User: Which surface of the target, a VOC domain-containing protein, does this nanobody cover?

Target: MAPVARVRSVVLDCPEPLELARFYAQIAGGTPEEEDPDWVVLQIPGGPRLAFQRVTGLTPSEWPRSDRNAQQFHLDFDAGPTWEELDAAHEKVLALGARPLDLEDREKKDFQVYADPAGHPFCLCRIEHP

Starting nanobody: EVQLVESGGGLVKPGGSLRLSCAASGFTLSDYAMLWFRQAPGKEREFVSAIYYDGLIVYADSVKGRFTISRDNAKNSLYLQMNSLRAEDTAVYYCVTQYTEGGIVTRYWGQGTLVTVSS

Structure prediction before any mutation:
Amino acid sequence: MAPVARVRSVVLDCPEPLELARFYAQIAGGTPEEEDPDWVVLQIPGGPRLAFQRVTGLTPSEWPRSDRNAQQFHLDFDAGPTWEELDAAHEKVLALGARPLDLEDREKKDFQVYADPAGHPFCLCRIEHP
Amino acid sequence: EVQLVESGGGLVKPGGSLRLSCAASGFTLSDYAMLWFRQAPGKEREFVSAIYYDGLIVYADSVKGRFTISRDNAKNSLYLQMNSLRAEDTAVYYCVTQYTEGGIVTRYWGQGTLVTVSS
């Protein structure tokens, strides 16, 4: 079966598109392109195209709740194959203004969870073999 | 006006201890994320520790087990207890308040206090 279409973008609702695009550019690269004040695009090098859509009055996700304000999607970022590399990325995302949501259970998990400035959860992952 | 004034820096020998203080004025410290950053000569500022308004505490791996962040809400003050100091801890230490409003992360920085770890 040939696919019907090609993925164009993953779109994130946010109160400040340019600021959120800059946040992810510092994590994963690329240059934000403001197509208009309500729509900013970021092509992550070697990765997905992200788009940032202005929504006023956005209620942030209450991850890990599933009964209200639940996340529907989140981004996973490979931080490297070792905990040393993930810890370096962890320090950098906190320096960029991310807020930690779940840092526990390293022996059972290969990821850590954060909120971006708009309140969307995202993960830093330790992946030995991408 | 938001002000953060650090104190308690100084010269200390390796293995020694120092307690940094940060007096906050113009805002209620417990309503915000409070962080310590440091900057060694010729290097970028780096994250040291944070205490978030929900009480979650985070440390950089290089200081975990040696440094303890705390706050005193009655004194509107943030502290960093630094034990087992190493030469690599030599830096200017900054107290930082952080809040996010409308998707914008805003930070206010103190002027810094110098910590020198030397024999």
């Amino acid at each position: 079966m040939a696919p019907v279409a090609r993925v164009r973008s993953v779109v994130l609702d946010c109160p400040e598109p340019l600021e959120l695009a800059r946040f992810y550019a510092q994590i994963a690269g690329g240059t934000p392109e403001e197509e208009d004040p309500d729509w900013v695009v970021l092509q992550i090098p070697g990765g997905p195209r992200l788009a940032f859509q202005r929504v006023t009055g956005l209620t942030p996700s209450e991850w890990p709740r599933s009964d209200r304000n639940a996340q529907q999607f989140h981004l996973d970022f490979d931080a490297g194959p070792t905990w040393e590399e993930l810890d370096a990325a962890h320090e950098k995302v906190l320096a960029l203004g991310a807020r930690p949501l779940d840092l526990e259970d390293r022996e059972k998990k290969d990821f850590q969870v954060y909120a971006d400035p708009a309140g969307h959860p995202f993960c830093l992952c330790r992946i030995e073999h991408p | 006006e938001v002000q953060l004034v650090e104190s308690g820096g100084g010269l200390v020998k390796p293995g020694g201890s120092l307690r940094l203080s940060c007096a906050a004025s113009g805002f209620t410290l417990s309503d915000y994320a409070m962080l310590w950053f440091r900057q060694a000569p010729g290097k970028e500022r780096e994250f040291v520790s944070a205490i978030y308004y929900d009480g979650l505490i985070v440390y950089a791996d290089s200081v975990k087990g040696r440094f303890t962040i705390s706050r005193d809400n009655a004194k509107n003050s943030l502290y960093l207890q630094m034990n087992s100091l190493r030469a690599e801890d030599t830096a200017v230490y900054y107290c930082v308040t952080q809040y996010t409003e409308g998707g914008i992360v805003t930070r206010y920085w103190g002027q810094g206090t110098l910590v020198t770890v030397s024999s």

Model: It covers the target's helical stretch from Asp87 to Ala95, the following segment through Arg99, Pro100 and Leu103, and a patch around Glu16 and Pro117. The binder's framework meets the helix, CDR2 lies over the Pro100 area, and CDR3 reaches Pro117. Numbering is sequential along each chain, with no antibody scheme. All structures and binding changes here come from computational prediction rather than measurement.

User: The first mutant is Y52W/G103R. Tyr52 in CDR2 rests against target Arg99 and Pro100, while Gly103 in CDR3 grazes target Pro15, Glu16, Glu19 and Pro117. Is it predicted to retain less affinity than its parent, the starting design?

Model: Yes, far less, so the parent stays. No reliable binding arrangement emerges, leaving no new contacts to read. Either larger side chain might crowd the interface, but the pair doesn't separate their effects.

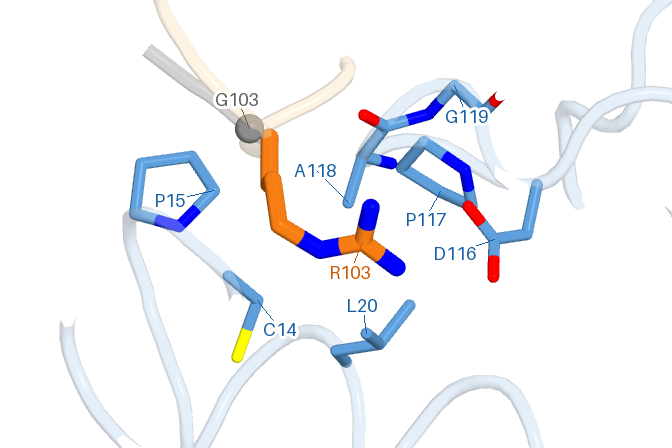
G103R overlaid on the parent's pose, with the old residue in gray, the new one in orange and target residues including Pro15 and Pro117 in blue. In every panel, a dashed line is a polar contact in that particular model; the text goes by what most predictions agree on, which may be fewer bonds.

User: Leu56 in CDR2 leans on target Pro100. Is L56F predicted to be the better binder?

Model: No, it is predicted to be far worse, with no dependable placement on the target. Phenylalanine is still hydrophobic, so the likely trouble is the size and shape of its rigid ring.

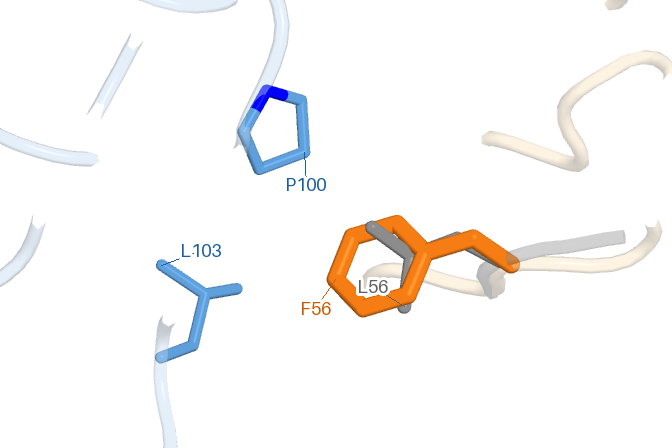
L56F overlaid on the parent's pose beside target Pro100 and Leu103.

User: Gly102 in CDR3 just brushes target Pro15 and Glu16. Should I expect G102N to boost binding?

Model: Yes, a boost is predicted, and this mutant becomes the parent. Asn102 brushes the same two target residues, so the contacts don't explain the gain. An effect on the loop's shape is possible, since asparagine is less flexible than glycine.

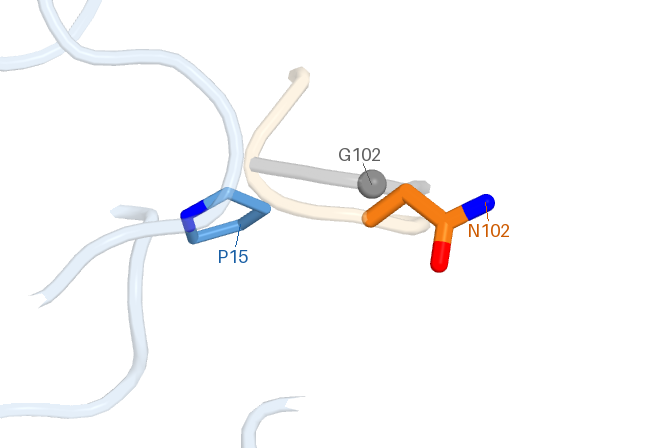
G102N next to target Pro15.

User: In this parent's CDR2, Tyr52 meets target Pro100, and Val58 sits against target His90 and Leu94. Quick check on Y52I/V58T: gain, loss, or wash?

Model: A large predicted loss, and the binder's position becomes uncertain. Isoleucine removes an aromatic face of the kind that suits proline, while threonine brings a hydroxyl to a largely nonpolar contact. Either or both could be responsible.

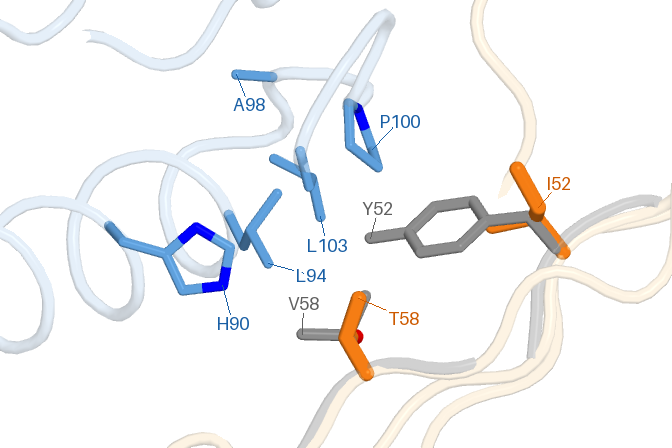
Y52I/V58T overlaid on the parent's pose near target His90, Leu94 and Pro100.

User: Binder Gly103 now lightly touches target Pro15 and Pro117. What is your verdict on G103D: a help, a hindrance, or neither?

Model: A major hindrance to predicted binding, with no trustworthy fit. There may be too little room for a side chain by those prolines, and their rings offer nothing to offset burying a charge.

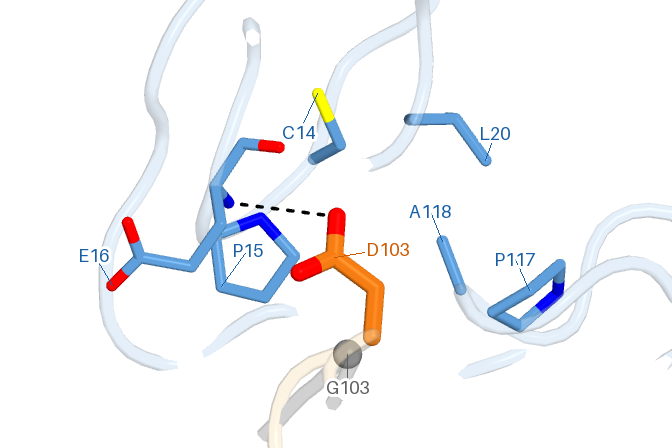
G103D among target Pro15, Glu16, Pro117 and Ala118.

User: Ile104 in CDR3 lies against target Glu16 and Glu19. Does the I104V mutant retain less affinity than the parent?

Model: No, its predicted affinity is about the same, and the parent is kept. Val104 still meets target Glu16 but no longer rests on Glu19. Isoleucine's extra carbon seems to contribute little here.

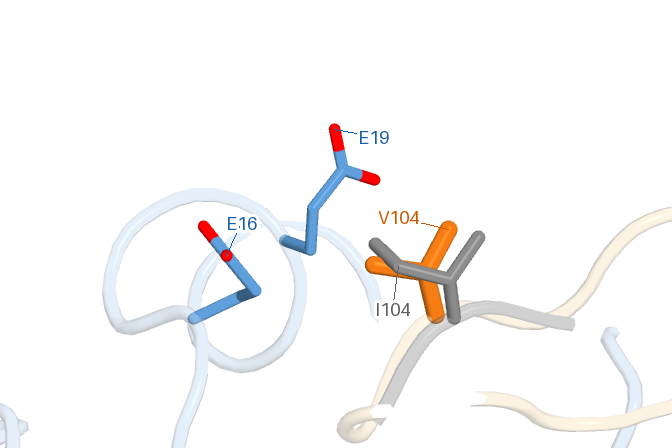
I104V beside target Glu16 and Glu19.

User: G103V/V105N changes two CDR3 residues: Gly103, which skims target Pro15 and Pro117, and Val105, which nestles against target Gly97 and Pro117. Is this predicted to be the better binder?

Model: No, it is predicted to be much worse, and no convincing complex forms. One mutation adds branched bulk where there is no side chain, and the other makes a hydrophobic contact polar. Their shares of the loss can't be told apart.

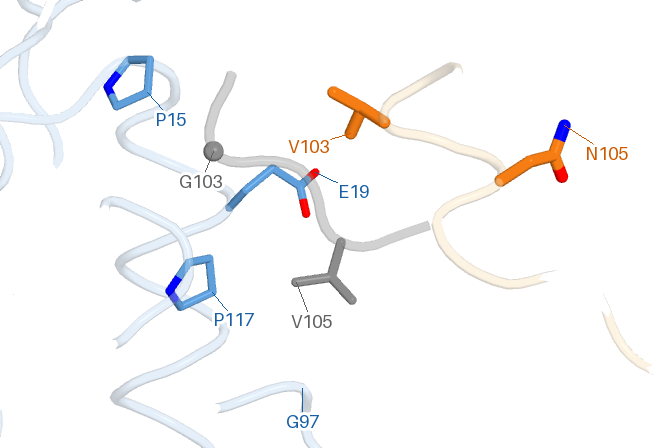
G103V/V105N overlaid on the parent's pose near target Pro15, Gly97 and Pro117.

User: With binder Leu56 on target Pro100, and binder Gly103 just reaching target Pro15 and Pro117, should I expect L56P/G103F to boost binding?

Model: No, expect a steep decline. The modelled placement is too uncertain to assign contacts. Proline could distort CDR2 and give up leucine's reach, while phenylalanine could crowd CDR3 against the target.

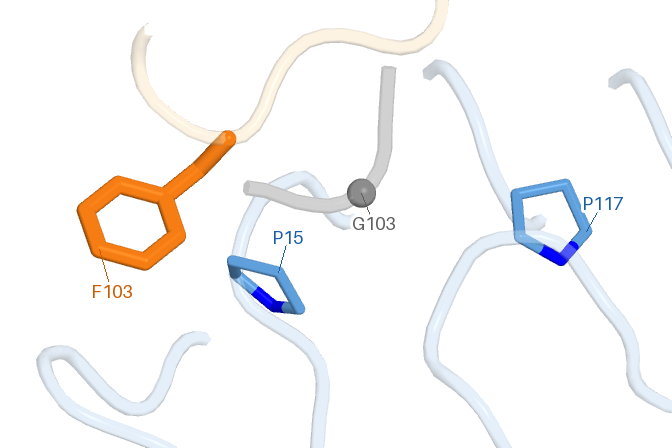
G103F overlaid on the parent's pose beside target Pro15 and Pro117.

User: V105F replaces only the binder valine that contacts target Gly97 and Pro117. Gain, loss, or wash?

Model: A heavy loss in the prediction, without a well-defined binding position. A compact valine can approach a glycine backbone and a proline ring closely, whereas phenylalanine probably holds the surfaces apart.

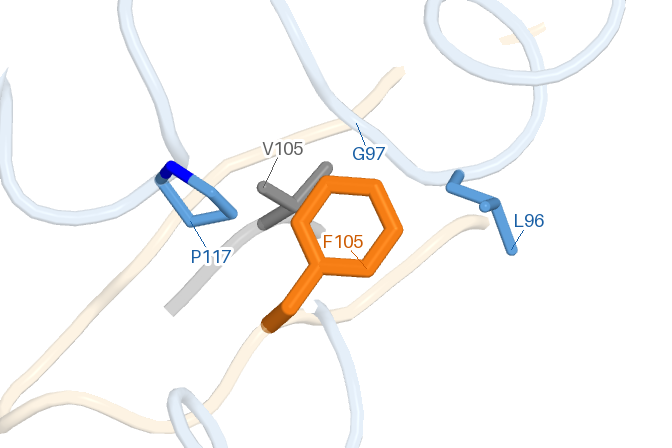
V105F near target Leu96, Gly97 and Pro117.

User: Tyr99 in CDR3 has no consistent contact with the target. Is Y99D a help, a hindrance, or neither?

Model: A help to predicted binding, so it joins G102N in the parent. Asp99 has no consistent target contact either, leaving the gain unexplained by contacts. It might act through loop conformation or overall charge.

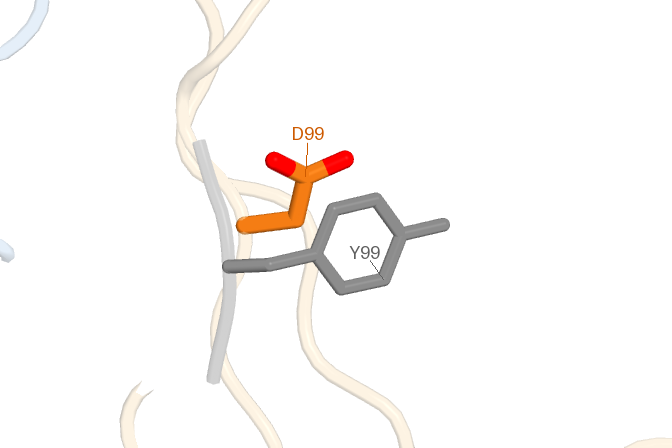
Y99D, with no target residue close enough to be drawn.

User: Binder Val105 still sits against target Gly97 and Pro117. Does V105Y retain less affinity than the new parent?

Model: Yes, much less is predicted, and the binder has no reliable placement. Tyrosine's hydroxyl doesn't rescue an aromatic ring here, which supports the idea that space is limited.

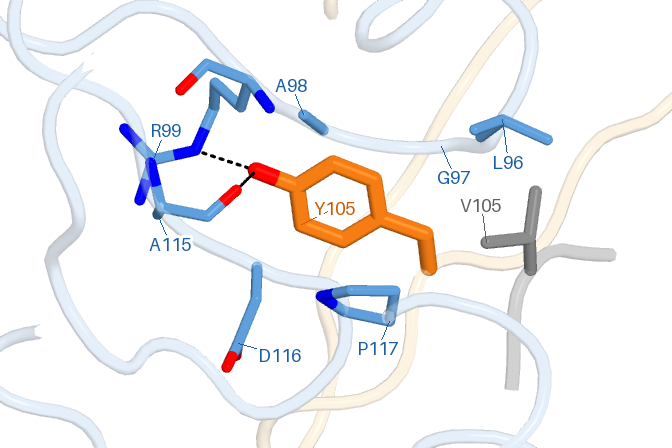
V105Y with target residues including Gly97, Ala98, Asp116 and Pro117.

User: Binder Gly103 now makes glancing contact with target Pro15, Glu16, Pro117 and Ala118. Is G103R by itself predicted to give the better binder?

Model: No, it is predicted to be far worse, with no credible bound arrangement. Aspartate and arginine each fail alone despite opposite charges. That suggests a need for glycine's small size or its unusual backbone freedom, and the double mutants at this position are consistent with it.

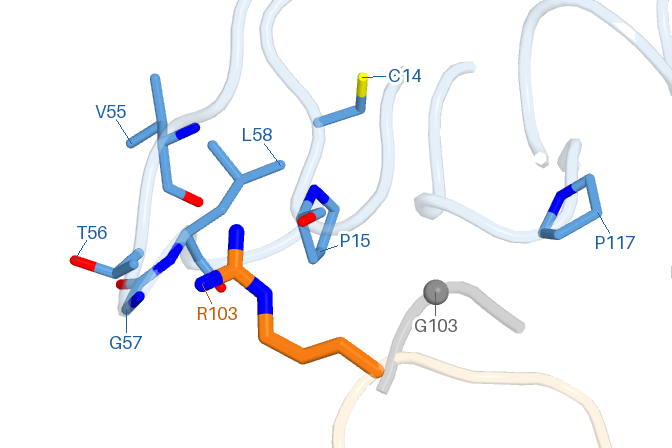
G103R overlaid on the parent's pose near target Pro15, Pro117 and Val55 through Leu58.

User: L56W replaces the CDR2 leucine resting on target Pro100. Should I expect a boost?

Model: No, expect binding to fall sharply. The computed complex is too doubtful to describe. As with phenylalanine, a broad, flat ring apparently can't substitute for leucine's smaller aliphatic shape.

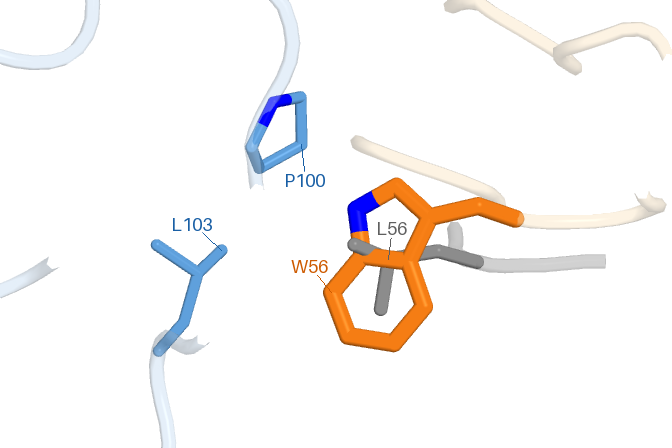
L56W beside target Pro100 and Leu103.

User: In CDR3, Val105 touches target Gly97 and Pro117, and Arg107 hydrogen-bonds to the backbone of target Leu94 and Ala95. Quick check on V105L/R107M: gain, loss, or wash?

Model: A large computed loss, with no clear docking position. Methionine can't donate arginine's hydrogen bonds to the carbonyls near the helix end, and leucine may be too long for valine's place. Both explanations are plausible, and this mutant isolates neither.

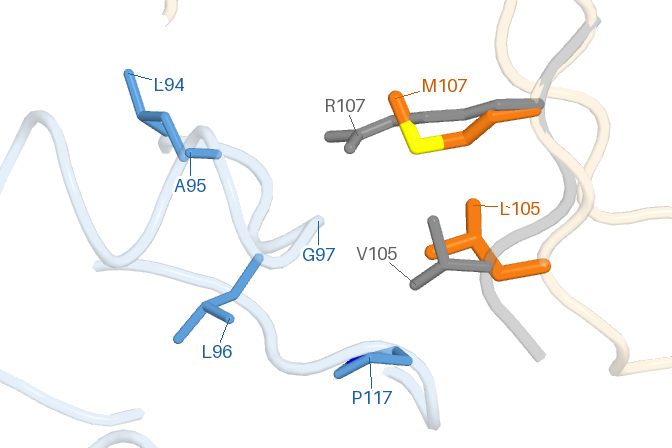
V105L/R107M overlaid on the parent's pose near target Leu94, Ala95, Gly97 and Pro117.

User: Binder Val58 presses on target His90 and Leu94, and binder Ile104 on target Glu16. What is your verdict on V58A/I104V: a help, a hindrance, or neither?

Model: A great help to predicted binding, and both mutations are carried forward. Ala58 only grazes target His90, Leu94, Pro100 and Leu103, while Val104 lies against target Glu16 and Glu19. Elsewhere, binder Asp54 gains a salt bridge with target Arg99, and binder Asp61 comes to rest against target Asp87.

Since I104V alone changes little in an earlier parent, V58A is the likelier cause, though it never appears alone. A smaller side chain may let CDR2 settle into a position where the salt bridge can form.

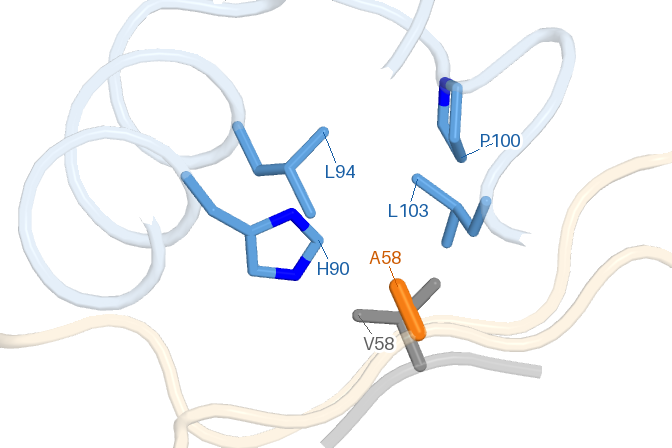
V58A among target His90, Leu94, Pro100 and Leu103.

User: Which design comes out best overall?

Model: The V58A/Y99D/G102N/I104V mutant, which is predicted to bind far better than the starting design and has a confidently modelled interface.

Its sequence: EVQLVESGGGLVKPGGSLRLSCAASGFTLSDYAMLWFRQAPGKEREFVSAIYYDGLIAYADSVKGRFTISRDNAKNSLYLQMNSLRAEDTAVYYCVTQDTENGVVTRYWGQGTLVTVSS

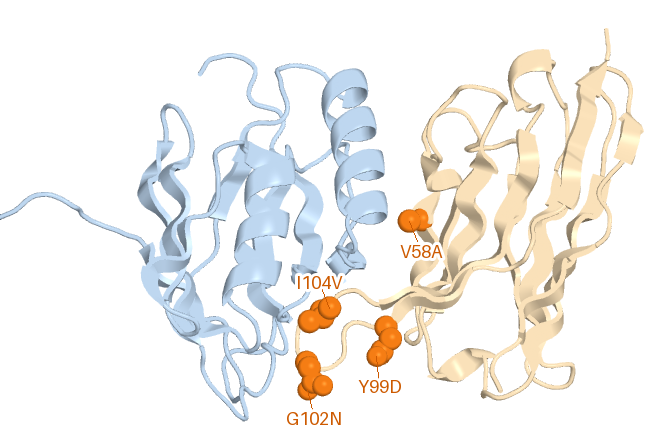
The whole final complex, with the target in pale blue, the binder in pale orange and the side chains that differ from the start as orange spheres.

User: What does this target want from a binder?

Model: The predictions favor compact side chains in a close fit. In CDR2, that means leucine at 56, against target Pro100, Leu101 and Leu103, and probably a small alanine at 58. In CDR3, they favor glycine at 103, valine or isoleucine at 104, and valine at 105 against target Gly97 and Pro117. Binder Asp99 and Asn102 are also favored, for reasons the contacts don't reveal.

Other binder residues carry the modelled interface without being tested singly. Phe37 and Phe47 cover the target helix around Ala95, and Arg107 hydrogen-bonds to its backbone. Tyr52 lays a ring against target Arg99 and Pro100, while Asp54 pairs with that arginine.

The predictions argue against aromatic rings at binder positions 56 and 105, and against adding a side chain at 103. Replacing binder Tyr52 or Arg107 also looks risky, though that evidence comes only from double mutants.